Designing a nanobody against a ChsH2 OB-fold protein

The target is a ChsH2 C-terminal OB-fold domain-containing protein from Pseudoteredinibacter.

Target sequence: MVGQSINGHGPWAEYQQRLNAGQFCIQQGGNGDYFFYPRVNVPAQGGTDWQWVEASGRASIYSLSRIPQRPERGGDYYVAIVELAEGPRLMSQLRLNLDAQPQIGDSVLAIIEQKEDADALLVFQHGEVA

Starting nanobody, numbered sequentially along the chain: EVQLVESGGGLVQPGGSLRLSCAASGRTIITGIMGWFRQAPGKGRELVASIYVFGGETYYPDSVEGRFTISRDNAKRMVYLQMNSLRAEDTAVYYCAALIILGGTIRPDYWGQGTQVTVSS

Here is the predicted structure of the unmutated complex.
């Protein structure tokens, strides 16, 4: 049985479906390395020897940009490249606590936000679990 | 908003067990840190369990450690609290909450309506 058939949805669609179900999954190759963004072939080695695994959700800020936005649209926000504990880096928005001053190297935790009738969004909350 | 609905409360004898359930729904659903709080008569709300649902890390205060277990079914958007070896002092209204981190402190952002747990002979 080919559960990873490319005749269906591609890896990006599978990732989004899992995210919409409240699951943050990343790919792990047969060599044990993790990778993100979703793709058909294992980076560098090629081939389709990989599986979905649930990510820990733990990450750190690798780079950080403050994006200006008018107050009526929600005010300024941060976009970051975060480095997952598993290794891969990805770009995401940060959700800030009231007194947060985010800095490169700070810990962040994945959260999934889903509004009615929309695809889920992976974002990262500044802070850490005890 | 997020709506949280608790169920599974009731009357139980000391030493007994109950399993509370919390269903998350509404126009916005947030998946991340969830917790259970309780409020005994005349007292404030206190945290009794929390979970970060992706990594599975949990926290319990000493008063319930070893007796209560928090868990989550992400596919069903459910959070559970298994309560074993119940004592009279566990009598309270139990609330499910979605938690945020604020200044390094985990704080509730959304609450359910609560479910009564009564432990008596």
């Amino acid at each position: 049985m080919v559960g990873q058939s490319i005749n269906g949805h591609g890896p990006w669609a599978e990732y989004q479906q899992r995210l919409n179900a409240g699951q943050f999954c990343i790919q792990q190759g047969g060599n044990g390395d993790y990778f993100f963004y979703p793709r058909v072939n294992v980076p560098a080695q090629g081939g389709t020897d990989w599986q979905w695994v649930e990510a820990s959700g733990r990450a750190s800020i690798y780079s950080l940009s403050r994006i200006p936005q008018r107050p009526e649209r929600g005010g300024d926000y941060y976009v970051a490249i975060v480095e997952l504990a598993e290794g891969p880096r990805l770009m995401s928005q940060l959700r800030l606590n009231l007194d947060a001053q985010p800095q490169i190297g700070d810990s962040v935790l994945a959260i999934i936000e889903q509004k009615e009738d929309a695809d889920a969004l992976l974002v990262f909350q500044h802070g850490e679990v005890a | 908003e997020v709506q949280l609905v608790e169920s599974g409360g009731g009357l139980v004898q000391p030493g007994g067990s109950l399993r509370l359930s919390c269903a998350a729904s509404g126009r916005t659903i947030i998946t991340g840190i969830m917790g259970w709080f309780r409020q005994a008569p005349g007292k404030g709300r206190e945290l009794v369990a929390s979970i970060y649902v992706f990594g599975g890390e949990t926290y319990y205060p000493d008063s319930v450690e070893g007796r209560f277990t928090i868990s989550r079914d992400n596919a069903k958007r459910m959070v559970y609290l298994q309560m074993n070896s119940l004592r009279a002092e566990d009598t309270a209204v139990y609330y499910c909450a979605a938690l945020i981190i604020l200044g390094g402190t985990i704080r509730p952002d959304y609450w359910g309506q609560g479910t009564q747990v009564t432990v008596s002979s």

Every structure and change in binding described here is a prediction, not a measurement.

1. The binder's Y52, in CDR2, hydrogen-bonds to the backbone of target G57 and A110 and rests against G57, L109 and V129. Is Y to A at position 52 predicted to improve on the starting baseline? No, it is a step backward. The mutant cannot be placed reliably on the target, perhaps because a methyl group fills so little of the ring's space.

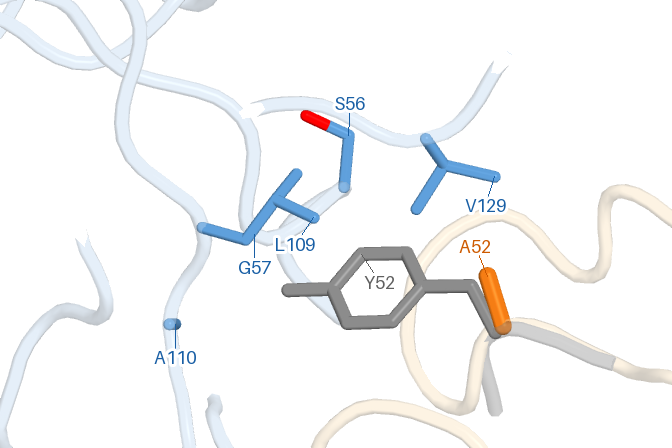
Y to A at position 52, laid onto the earlier pose, with the old side chain gray, the new one orange and target G57, L109, A110 and V129 blue. In every panel, a dashed line is a polar contact in that particular model; the text follows the consensus of the predictions, so the two can differ.

2. If we introduce Y to S at position 52, keeping a hydroxyl for those backbone bonds, should we expect improvement? No, expect a decline. The placement is again uncertain. Serine is probably too short to reach the backbone or cover the hydrophobic patch.

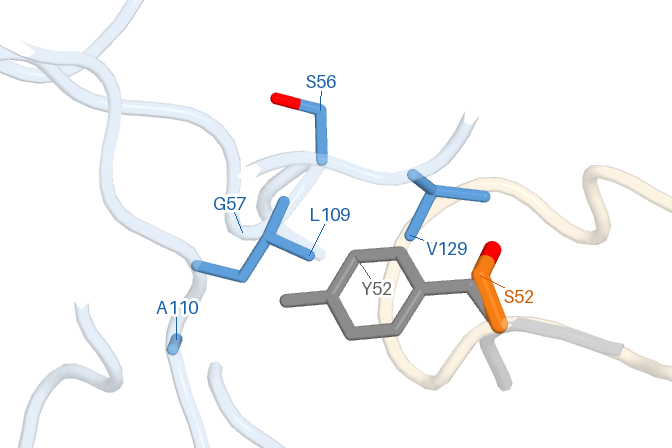
Y to S at position 52, laid onto the earlier pose near target G57, L109 and A110.

3. The binder's E57 forms a salt bridge with target R58. Does E to S at position 57 strengthen, weaken or preserve predicted binding? It strengthens it, and becomes the baseline. Serine hydrogen-bonds to the backbone of target A130, while binder G55 loses its backbone bond to target S56. An exposed salt bridge may be worth little, since water competes for both charges.

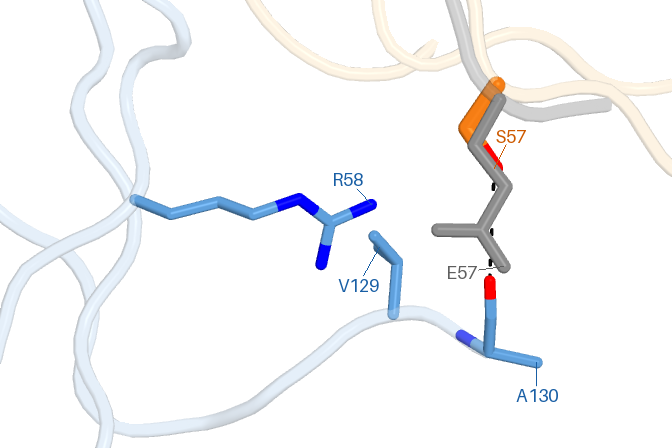
E to S at position 57, with target R58, V129 and A130.

4. In CDR1, the binder's T31 shares a backbone hydrogen bond with target I112. Does T to I at position 31 weaken binding? No, it is predicted to strengthen it, and we keep it. The bond survives, and isoleucine settles against target I112 and Q114, probably burying more nonpolar surface. Binder F54 and N74 also gain contact with target Q23 and G22, respectively.

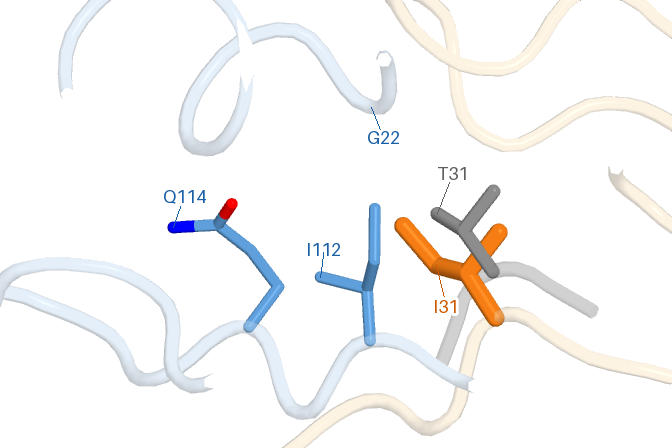
T to I at position 31, with target G22, I112 and Q114.

5. The binder's I106, in CDR3, has no lasting contact with the target. If we swap in I to L at position 106, does the predicted hold change? Yes, it improves, and this mutant becomes the baseline. Leucine only grazes target V129, too little to explain the gain.

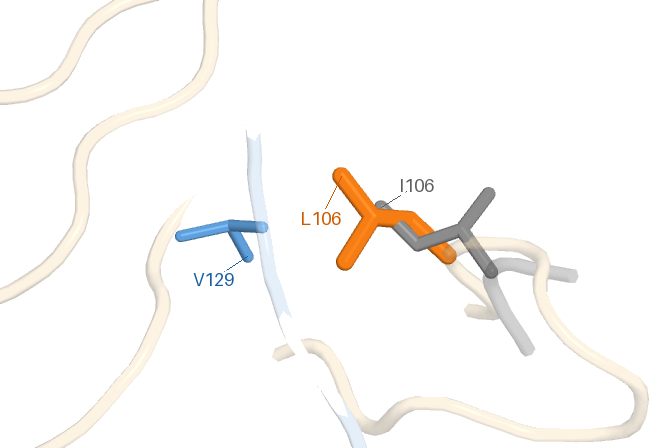
I to L at position 106, with target V129.

6. The binder's I29 pairs its backbone with that of target Q114. Is I to Y at position 29 predicted to beat the baseline? No, it falls behind. The backbone bond remains, and binder R27 gains a salt bridge with target E116, so the contacts do not explain the decline.

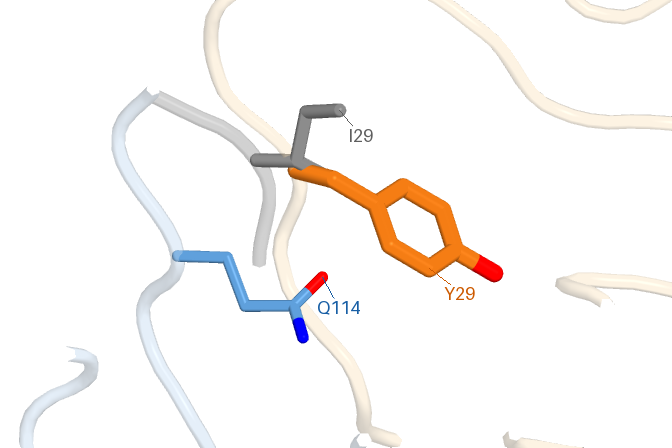
I to Y at position 29, with target Q114.

7. The binder's F54 lies against target Q23, F24, G57, A110 and I112. With F to W at position 54, should we expect a better binder? No, expect a steep decline. No dependable binding arrangement emerges, which suggests that the double ring is too bulky here.

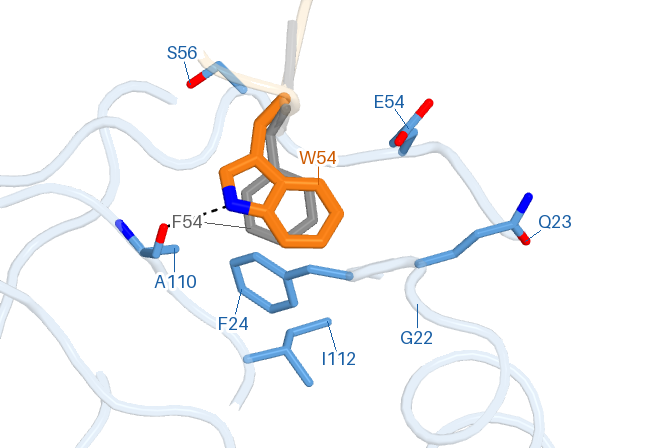
F to W at position 54, with target Q23, F24, A110 and I112.

8. The binder's Y52 still bonds to the target backbone and covers L109 and V129. What is your estimate for Y to N at position 52? It greatly weakens predicted binding, leaving the pose in doubt. Asparagine can form hydrogen bonds, but a short polar group seems a poor cover for hydrophobic neighbors.

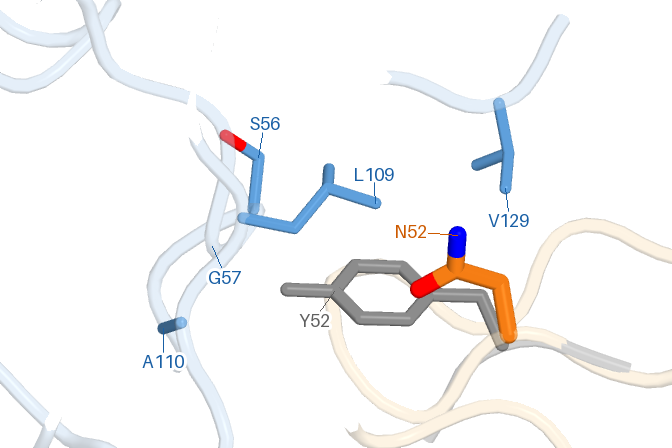
Y to N at position 52, laid onto the earlier pose near target G57, L109 and V129.

9. This mutant combines I to Y at position 29, Y to N at position 52 and L to D at position 102. The original residues meet target Q114, the patch around L109, and N97 and D99, respectively. Does the combination weaken predicted binding? Yes, severely, and no trustworthy pose results. The first two mutations each hurt alone, so the aspartate's part is unknown.

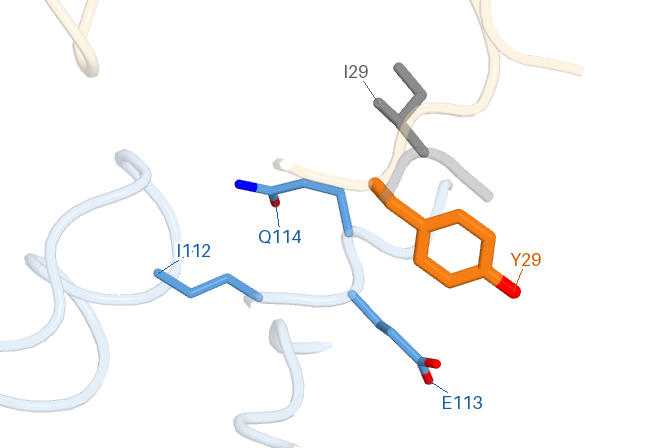
I to Y at position 29, with target I112, E113 and Q114.

10. Y to F at position 52 removes only the hydroxyl that bonds to target G57 and A110. Does the binder hold on any differently? Yes, it is predicted to lose hold. The ring still meets target G57, L109 and V129, but both bonds vanish, and binder F54 loses contact with target Q23 and G57. With a ring here, the hydroxyl appears to help seat the loop.

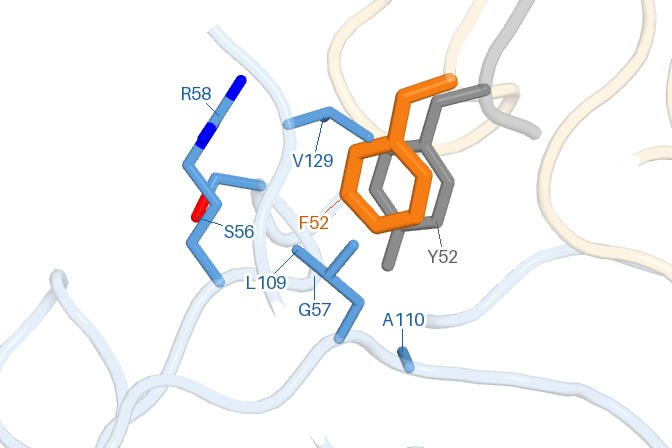
Y to F at position 52, with target G57, L109, A110 and V129.

11. The binder's I101 makes backbone hydrogen bonds with target N97 and Q125 and leans on Q125, G127 and E128; binder G103 has no stable contact. Are I to M at position 101 and G to V at position 103 together a predicted improvement? No, they are a large step backward. Methionine retains only target G127, valine finds no steady partner, and binder T28 and F54 lose touch with target K115 and Q23. Either mutation might distort CDR3.

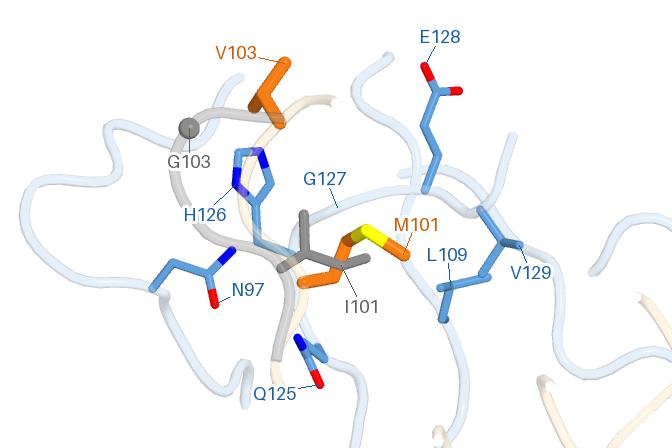
I to M at position 101 and G to V at position 103, with target N97, Q125, G127 and E128.

12. Now take F to I at position 54, I to P at position 101 and L to D at position 102. The old residues touch the target around F24 and I112, around Q125, and at N97 and D99, respectively. Should we expect improvement? Yes, improvement is expected, and all three enter the baseline. Isoleucine contacts target I112, proline keeps the backbone bond to N97 and rests on Q125 and G127, and aspartate brushes N97. Binder R107 gains a hydrogen bond to target N97. Proline may stiffen the loop helpfully, but no single mutation can be credited.

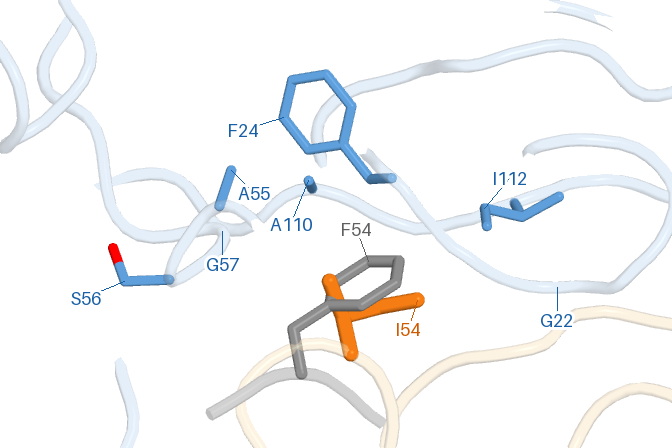
F to I at position 54, with target F24, A110 and I112.

13. The binder's Y52 retains its backbone partners and hydrophobic contacts. Does Y to I at position 52 strengthen, weaken or preserve binding? It roughly preserves it, by this estimate, so the baseline stands. Isoleucine covers target L109 and V129 without tyrosine's bonds. Binder T28, I33 and I54 gain contacts with target E113, L109 and G57, respectively, while binder I31 and S57 lose hydrogen bonds to target I112 and R58. Hydrophobic repacking may offset the losses on this baseline, which now has isoleucine at position 54.

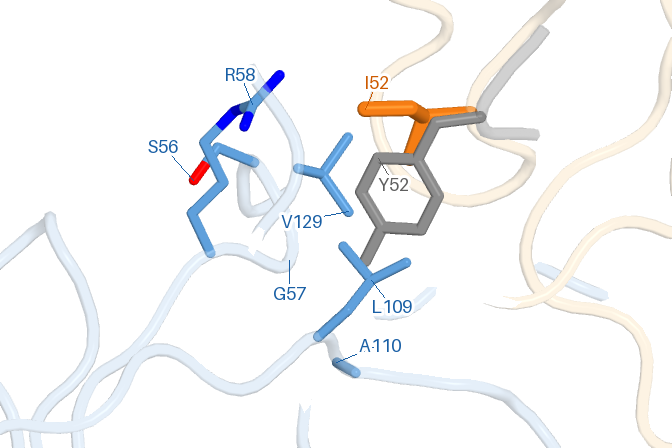
Y to I at position 52, with target G57, L109 and V129.

14. The binder's I100 lightly brushes target N97 and Q125. Does I to S at position 100 weaken binding? No, predicted binding looks unaffected, and isoleucine stays. Serine just skims target Q125, suggesting that this side chain contributes little.

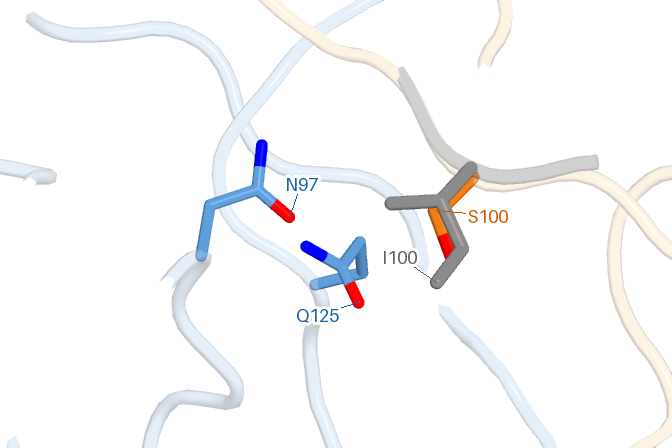
I to S at position 100, with target N97 and Q125.

15. The binder's I29 bonds to the backbone of target Q114, while its V53 makes no lasting contact. With I to Y at position 29 and V to T at position 53, does the hold change? Yes, it is predicted to improve, and both are carried forward. Tyrosine keeps the backbone bond, and threonine finds no steady partner. Binder R27 gains packing and a salt bridge with target E116, and binder I31 reaches target G22. The salt bridge also appeared when this tyrosine hurt on its own, so threonine or the changed baseline may make the difference.

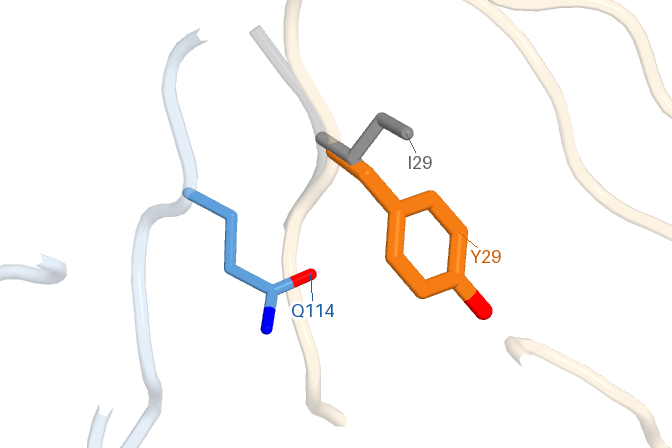
I to Y at position 29, with target Q114.

16. The binder's I100 sits at the fringe of target N97 and Q125. Is I to R at position 100 predicted to improve on the baseline? No, the two are roughly equal, and the baseline is unchanged. Arginine hydrogen-bonds to target N97, but the bond may only repay the cost of restraining a flexible side chain.

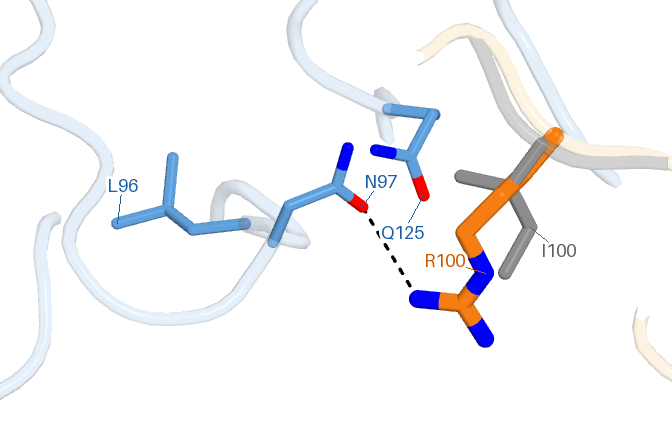
I to R at position 100, with target L96, N97 and Q125.

The best design is mutant 15, predicted to bind far better than the start and with a confidently modelled interface. It carries Y29, I31, T53, I54, S57, P101, D102 and L106.

Final sequence: EVQLVESGGGLVQPGGSLRLSCAASGRTYIIGIMGWFRQAPGKGRELVASIYTIGGSTYYPDSVEGRFTISRDNAKRMVYLQMNSLRAEDTAVYYCAALIPDGGTLRPDYWGQGTQVTVSS

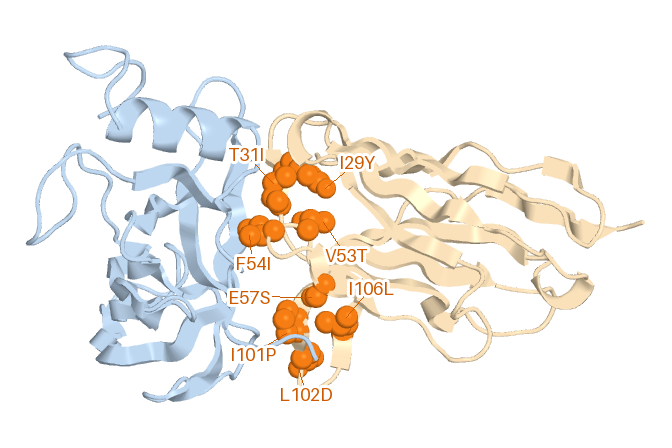
The final complex, with the target pale blue, the binder pale orange and side chains that differ from the start as orange spheres.

What does this target want? The predictions favor a CDR1 whose backbone pairs with target I112, Q114 and E116 through binder positions 31, 29 and 27, with hydrophobic isoleucine at 31. Binder position 52 needs a sizable side chain to cover target L109 and V129. Tyrosine also bonds to the nearby backbone, and isoleucine matches it on a later baseline. Position 54 accepts phenylalanine or, in combination, isoleucine against target I112, and position 57 prefers serine to glutamate. In CDR3, the predictions favor keeping the backbone bond from binder position 101 to target N97, with isoleucine or proline against Q125 and G127. Leucine suits position 106, and position 100 is tolerant.

They argue against alanine, serine, asparagine or phenylalanine at binder position 52, tryptophan at 54, and methionine at 101 paired with valine at 103. Tyrosine at 29 is favored only in the setting of the final design.